# Designing an antibody Fv against a Jeotgalibaca cupin

The target is a cupin type-2 domain-containing protein from Jeotgalibaca, possibly just one domain of it. The site consists mostly of loops, including a histidine-rich stretch, beside an acidic helical segment.

Target sequence: MSEFVHQEDHFNPISDYSERAIAVYNDDLMAVKVRFNQLTDDRNMHQHMHQQLTYVVRGSFRFYKDDEEIVVKAGDSLLFEPHVRHGCIPLEVNSELFDIFTPMRDEFLDVTKSN

Starting Fv: VH: EVQLVESGGGLVQPGGSLRLSCAASGFTSIGLGMHWVRQAPGKGLEWVASIYLVLGRTYYADSVKGRFTISADTSKNTAYLQMNSLRAEDTAVYYCAREGNIDPGGDNLFFEYWGQGTLVTVSS VL: DIQMTQSPSSLSASVGDRVTITCRASQSVYEALAWYQQKPGKAPKLLIYSADKLLSGVPSRFSGSRSGTDFTLTISSLQPEDFATYYCQQYADYSLTFGQGTKVEIK

Backbone model:
């Protein structure tokens, strides 16, 4: 029997100001939700080999890509090519992102087991 | 605290087989990769193989592909390296290494944790 | 595979010297580069990740930088405990590679 790929959100802290839930994944891609429960000036600039599609679920953000920045809000989408340096800060408390990665990110699965 | 302990090294003849074990303790996560990195006497570091435990995905250096198999038993927090068709050039100290979650959001394919190493000698 | 070429292969320096080690990638690895220190008979120790980010607990005299495919590890004022072999390692994809190492010896 073929079943839908589905699970309930279980948010876990990933910083003092944010938490992540693994939405769904398979061998090829992973979707996660990131909620910012506090405002921060920490852009958390990073890069990864995974291509990233980001959809703003709620609130608003300032996103940074290399030397550029843009303000986005609920309903907006962004695309980050592999290895592009990027980061963001929330502009409203409880702003939320829906991030899709391809290939999937195994390392995110381990966060659900931390004390 | 985090600890990695390798075992299973020893003397083996060319064409022989050996299985290395890496027992991990103090880790509460299973998603970060476990890796083998070797160092021939007087030589540099060479990455050998990786396993990502949740989905069991594996990666190998070209020099060992088809001869070595990395595996894991998550119930024992242990990774294994099955080495077959051993050659003299496989002689090395074999380190078990593991990623840390140091770079949030970014790639963490670098090794925060290392074991003490186990020596494999392949000689006739 | 992405080849990482370190230079010099060895160098001699005195305590207090500024030491610079270079690692060149055969193609772009972006900022996916780590630096390790290894002392004889010991496992390697991570110093720097993402080209220029210093691991917590590593002395601030260590720094990293990137210019295109060239990466540099700098020790601003060499200390007795810094005599070791240093390796770079790229992680731009799952096929990982190390440089051949740079041995830093006492003059």
């Amino acid at each position: 029997m073929s079943e839908f790929v589905h699970q309930e959100d279980h948010f876990n802290p990933i910083s003092d100001y944010s938490e992540r839930a693994i939405a769904v994944y398979n061998d090829d891609l992973m979707a996660v939700k990131v909620r910012f429960n506090q405002l921060t000036d920490d852009r958390n600039m990073h890069q990864h080999m995974h291509q990233q599609l980001t959809y703003v679920v709620r609130g608003s953000f300032r996103f940074y890509k290399d030397d550029e920045e843009i303000v986005v809000k609920a309903g907006d989408s962004l695309l980050f090519e592999p290895h592009v340096r990027h980061g963001c800060i929330p502009l409203e408390v409880n702003s939320e992102l829906f991030d899709i990665f391809t290939p999937m990110r195994d390392e995110f699965l381990d966060v659900t087991k931390s004390n | 605290e985090v600890q990695l302990v390798e075992s299973g090294g020893g003397l083996v003849q060319p064409g022989g087989s050996l299985r290395l074990s890496c027992a991990a303790s103090g880790f509460t996560s299973i998603g970060l990769g476990m890796h083998w990195v070797r160092q021939a006497p007087g030589k540099g570091l060479e990455w050998v193989a990786s396993i990502y435990l949740v989905l069991g995905r594996t990666y190998y250096a070209d020099s060992v592909k088809g001869r070595f198999t990395i595996s894991a038993d998550t119930s024992k927090n242990t990774a294994y390296l099955q080495m077959n068709s051993l050659r003299a050039e496989d002689t090395a100290v074999y380190y078990c290494a593991r990623e840390g979650n140091i770079d949030p959001g970014g790639d963490n394919l670098f090794f925060e944790y290392w074991g003490q190493g186990t020596l494999v000698t392949v000689s006739s | 595979d992405i080849q990482m070429t370190q230079s010099p292969s060895s160098l001699s320096a005195s305590v207090g010297d500024r030491v610079t080690i270079t690692c060149r990638a055969s193609q772009s690895v972006y900022e996916a580069l780590a630096w390790y220190q290894q002392k004889p008979g010991k496992a390697p120790k991570l110093l720097i990740y993402s080209a220029d980010k210093l691991l917590s607990g590593v002395p601030s005299r260590f720094s990293g930088s990137r210019s295109g495919t060239d990466f540099t590890l700098t020790i601003s004022s060499l200390q007795p405990e810094d005599f070791a072999t240093y390796y770079c390692q790229q992680y731009a994809d799952y096929s990982l590679t190390f440089g051949q190492g740079t041995k830093v010896e006492i003059k």

All structures and binding effects described here come from prediction, not from laboratory experiments. Numbering runs sequentially along each chain. Binder residues are marked VH or VL, and all others belong to the target. Each candidate is built from, and compared with, the best so far, called the working design.

## The His83–Arg85 loop and the acidic helix

VL Tyr30 rests against His83. What happens with VL Y30D? The modelled interaction gets far weaker, and the starting design stays. No reliable pose emerges, so we can only suspect that a short carboxylate cannot replace the ring's packing.

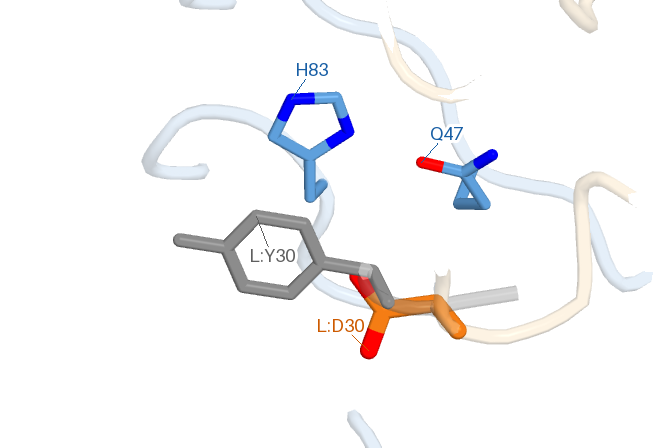
VL Y30D near Gln47 and His83, with the old side chain gray, the new one orange and target residues blue. Here and below, any dashes link polar atoms that lie close in one sampled model; only those that persist from model to model count as bonds in the text.

VH Ile30 grazes Asp110, and VH Tyr52 packs against Asp106. How does VH I30K/Y52R fare? It is superior by the score and becomes the working design. VH Arg52 forms salt bridges with Asp106 and Glu107, although VH Arg57 loses its own to Asp106. The backbones of VH Lys30 and VH Gly31 hydrogen-bond to Asp110. Positive charge plausibly suits this acidic patch, but neither substitution is tested alone.

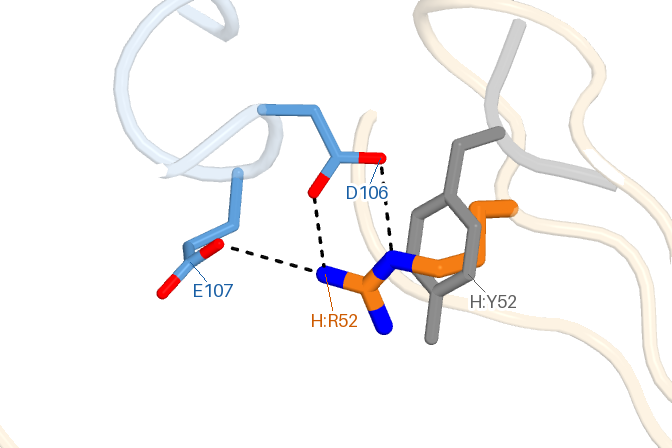
VH Y52R beside Asp106 and Glu107.

VL Glu31 packs against Arg85 and forms a salt bridge with it. What does shortening it through VL E31D do? Predicted binding strengthens, and the substitution is kept. Both contacts persist, so they do not explain the gain; perhaps the shorter acid gives up less flexibility on pairing.

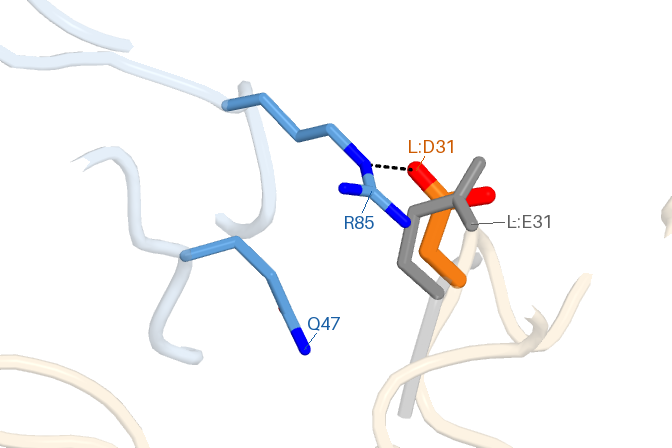
VL E31D with Gln47 and Arg85.

VH Leu32 has no steady partner, while the VL Ser50 backbone hydrogen-bonds to Arg85. Does VH L32F/VL S50T make a difference? The modelled interaction is essentially unchanged, so neither is adopted. VH Phe32 packs against Glu107, and VL Thr50 keeps the backbone bond. An added contact need not bring a gain.

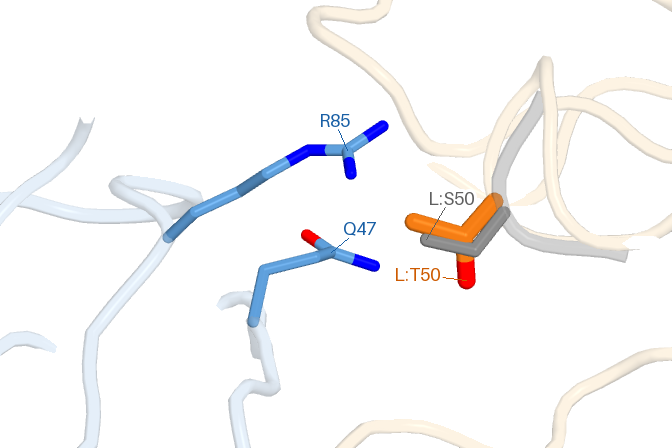
VL S50T with Gln47 and Arg85.

## CDR-H3 and the edge near Asp110

VH Lys30 bonds to Asp110 through its backbone, as VL Ala92 does to His83, while VH Pro104 only brushes Asn44 and His46. What comes of VH K30R/P104R with VL A92F? The computed interaction gets stronger, and all three enter the working design.

VH Arg104 packs against Ser15 and Asn44, hydrogen-bonds to Tyr17, forms a salt bridge with Asp42 and bonds to Asn44 through its backbone. VL Phe92 adds packing on His83, whereas VH Arg30 hardly reaches Asp110. The arginine network is a likely contributor, though this candidate cannot separate the effects.

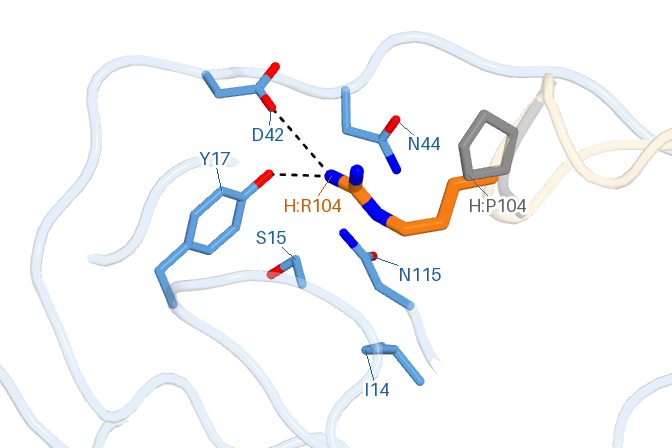
VH P104R among Ser15, Tyr17, Asp42 and Asn44.

VH Ser29 now lightly touches Asp110 and Thr112, and VH Asn101 skims Asn115. Can these marginal positions take VH S29Y/N101G? The candidate is far inferior by the score and is dropped. VH Tyr29 only grazes Lys113, VH Gly101 finds no lasting partner, and VH Arg104 leaves Ser15. These small shifts hardly explain the loss; added bulk or a looser CDR-H3 might.

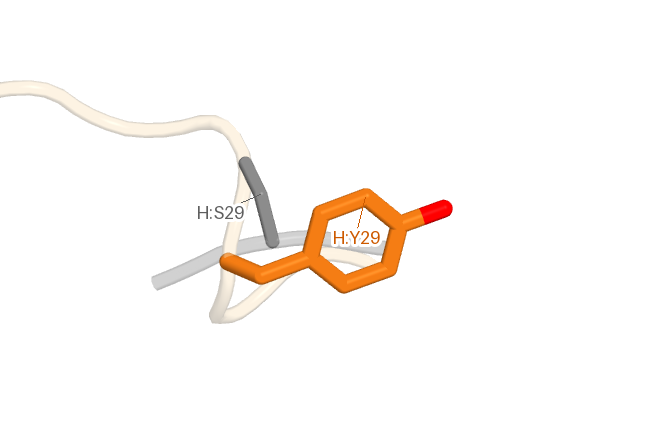
VH S29Y, with the old binder laid onto the new pose and no target residue close enough to draw.

VH Gly106 lies lightly against His46, Gln47, His48 and Arg105. Is there room for the methyl group of VH G106A? Modelled binding weakens, so glycine stays. Alanine has the same neighbours, but the backbone bonds from VH Asp107 to Gln47 and VH Gly31 to Asp110 disappear, despite a new salt bridge from VH Arg30 to Asp110. The loop may need a conformation that glycine adopts more easily.

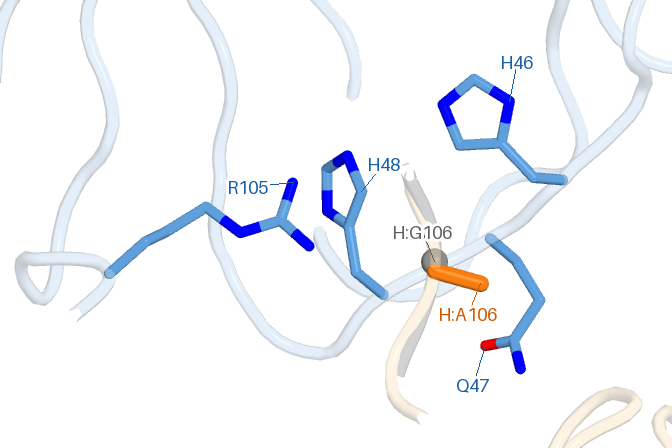
VH G106A beside His46, Gln47, His48 and Arg105.

The VH Gly105 backbone hydrogen-bonds to Arg105, and VL Asp93 just reaches Met49. What follows from VH G105D/VL D93L? The predicted interaction gets weaker, and the pair is set aside. VH Asp105 gains a salt bridge with Arg20 and contacts with Asn44 and His46, while VL Leu93 stays peripheral. However, VH Arg104 loses Ser15, Asp42 and its backbone bond to Asn44, suggesting that the new contacts displace more useful ones.

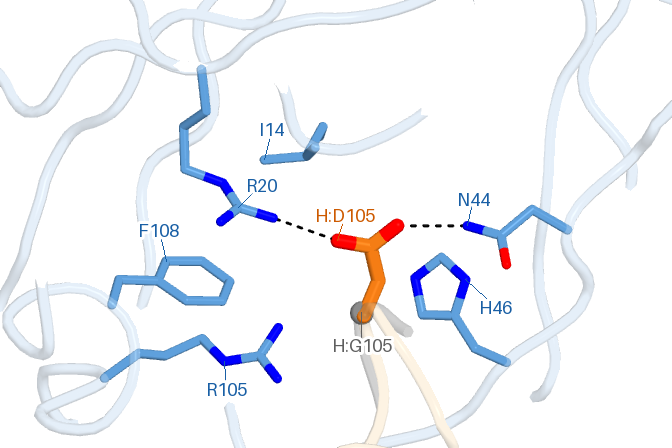
VH G105D near Arg20, Asn44, His46 and Arg105.

VH Arg104 spans Ser15, Tyr17, Asp42 and Asn44. How does an aromatic side chain compare, in VH R104Y? It is inferior by the score, and arginine remains. Tyrosine merely brushes Met45 and His46, and VH Asp107 loses its hold on Gln47 and His48. This lone substitution supports a real role for arginine, probably through its reach and charge.

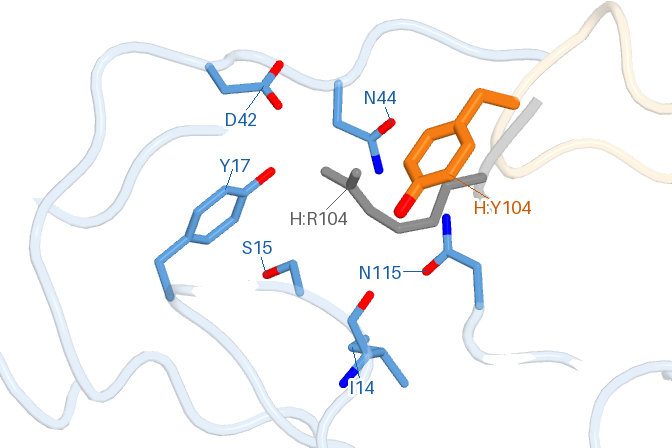
VH R104Y with Ser15, Tyr17, Asp42 and Asn44.

Return to VH Ser29, at the fringe of Asp110 and Thr112. What if VH S29G removes its side chain? Predicted binding stays level, and serine is retained. The light contacts survive, though VH Gly31 loses its bond to Asp110. The hydroxyl seems dispensable.

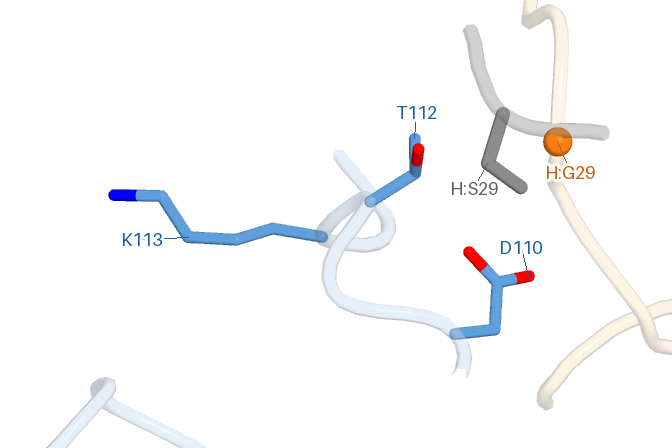
VH S29G near Asp110, Thr112 and Lys113.

Besides that fringe serine and the VH Arg104 network, the working design now has VH Leu32 packing against Glu107. Where does VH S29G/L32Q/R104N lead? The modelled interaction becomes much weaker, and the candidate is discarded. VH Asn104 makes only backbone bonds, to Asn44 and His46, and VH Gln32 has no steady contact. The salt bridges from VH Arg52 to Glu107 and VL Asp52 to Arg85 also vanish. Since VH S29G alone is neutral, suspicion falls on the other two substitutions.

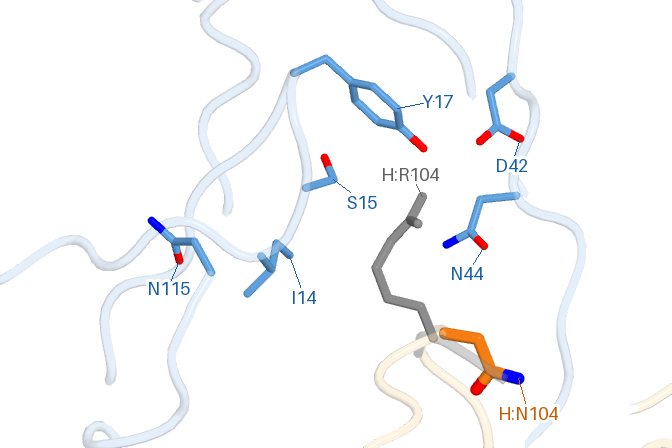
VH R104N with Ser15, Tyr17, Asp42 and Asn44.

VH Asp107 bonds to the backbones of Gln47 and Met49 and packs along His48 and Met49, but sits near the like-charged Glu107. VL Ser50 bonds to Arg85, and VH Arg104 holds its network. What about VH R104K/D107Y with VL S50P? Computed binding weakens, leaving the working design as it is.

VH Tyr107 adds packing on His50 and Glu107 and a hydrogen bond to Asp106. Yet VH Lys104 keeps only the backbone bond to Asn44, and VL Pro50 loses the bond to Arg85. These losses may outweigh the gains, and positive charge alone appears insufficient to rebuild arginine's network.

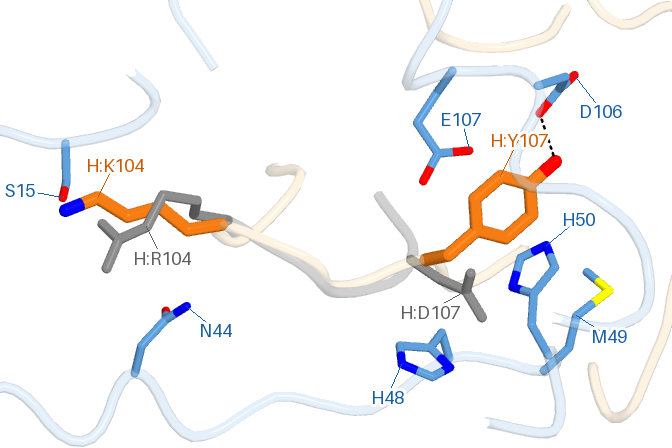
VH D107Y/R104K with Asn44, His48, Met49, His50, Asp106 and Glu107.

## The Met104–Leu109 surface and the VL contacts

VH Leu55 packs against Met104, Asp106 and Leu109, while VL Ala32 is scarcely in contact with Gln47 and His83. What results from VH L55A/VL A32L? The predicted interaction is far weaker, and neither is kept. VL Leu32 packs against both neighbours, but VH Ala55 retains only Asp106, and the VH Arg52–Glu107 and VL Asp52–Arg85 salt bridges break. Lost hydrophobic cover, crowding in VL, or both could be responsible.

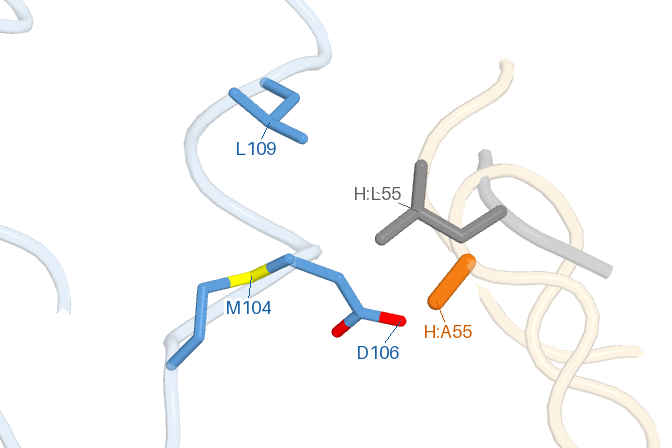
VH L55A facing Met104, Asp106 and Leu109.

VH Leu55 covers that same patch, VH Arg30 grazes Asp110, and VL Tyr94 lies against Met49. How does VH R30N/L55P with VL Y94L compare? By the score it is much inferior, so it is not adopted. VH Asn30 gains a backbone bond to Asp110 and VL Leu94 still packs on Met49, but VH Pro55 only brushes Asp106. Losing leucine's packing is again a plausible cause, though not an isolated one.

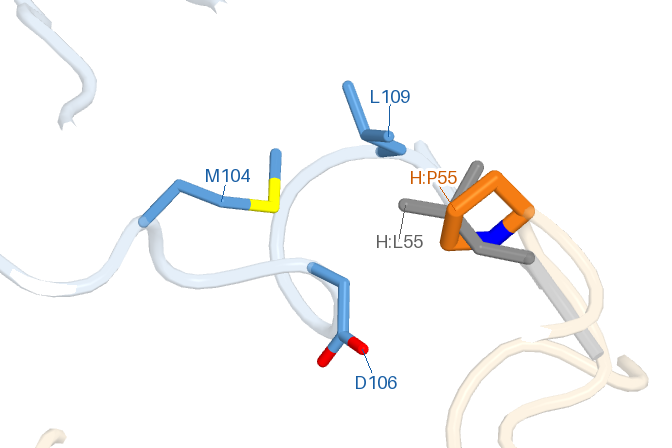
VH L55P facing Met104, Asp106 and Leu109.

## What this target wants

The best design carries VH I30R/Y52R/P104R and VL E31D/A92F. It is far superior to the start by the score, and its interface is predicted with confidence.

Final Fv: VH: EVQLVESGGGLVQPGGSLRLSCAASGFTSRGLGMHWVRQAPGKGLEWVASIRLVLGRTYYADSVKGRFTISADTSKNTAYLQMNSLRAEDTAVYYCAREGNIDRGGDNLFFEYWGQGTLVTVSS VL: DIQMTQSPSSLSASVGDRVTITCRASQSVYDALAWYQQKPGKAPKLLIYSADKLLSGVPSRFSGSRSGTDFTLTISSLQPEDFATYYCQQYFDYSLTFGQGTKVEIK

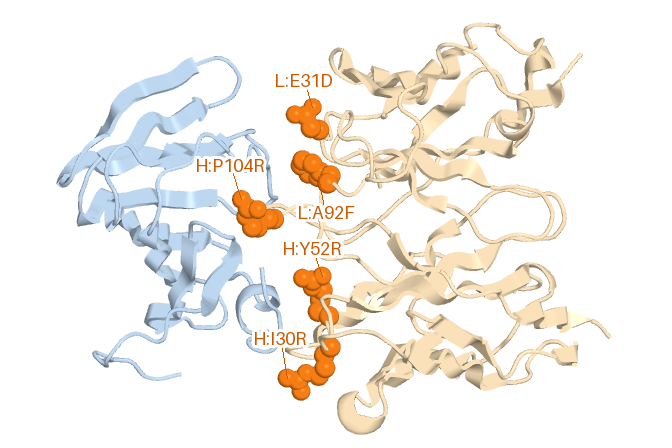
The whole final complex, with the target pale blue, the binder pale orange and side chains that differ from the start as orange spheres.

The predictions favor matched charges: VH Arg52 against Asp106 and Glu107, VH Arg104 reaching Asp42 and Tyr17, and the short acid VL Asp31 against Arg85. They also favor VH Leu55 over Met104 and Leu109, and aromatic rings at VL positions 30 and 92 against His83. VH Gly105 and VH Gly106 seem best left small, with VH Asp107 lying along the Gln47–Met49 backbone.

The models argue against an acid at VL position 30, replacing VH Arg104 or enlarging VH Gly106. Evidence against shrinking VH Leu55 or adding bulk at VH position 29 is less direct, since it comes from combined substitutions. Above all, be wary of new contacts that come at the expense of established ones.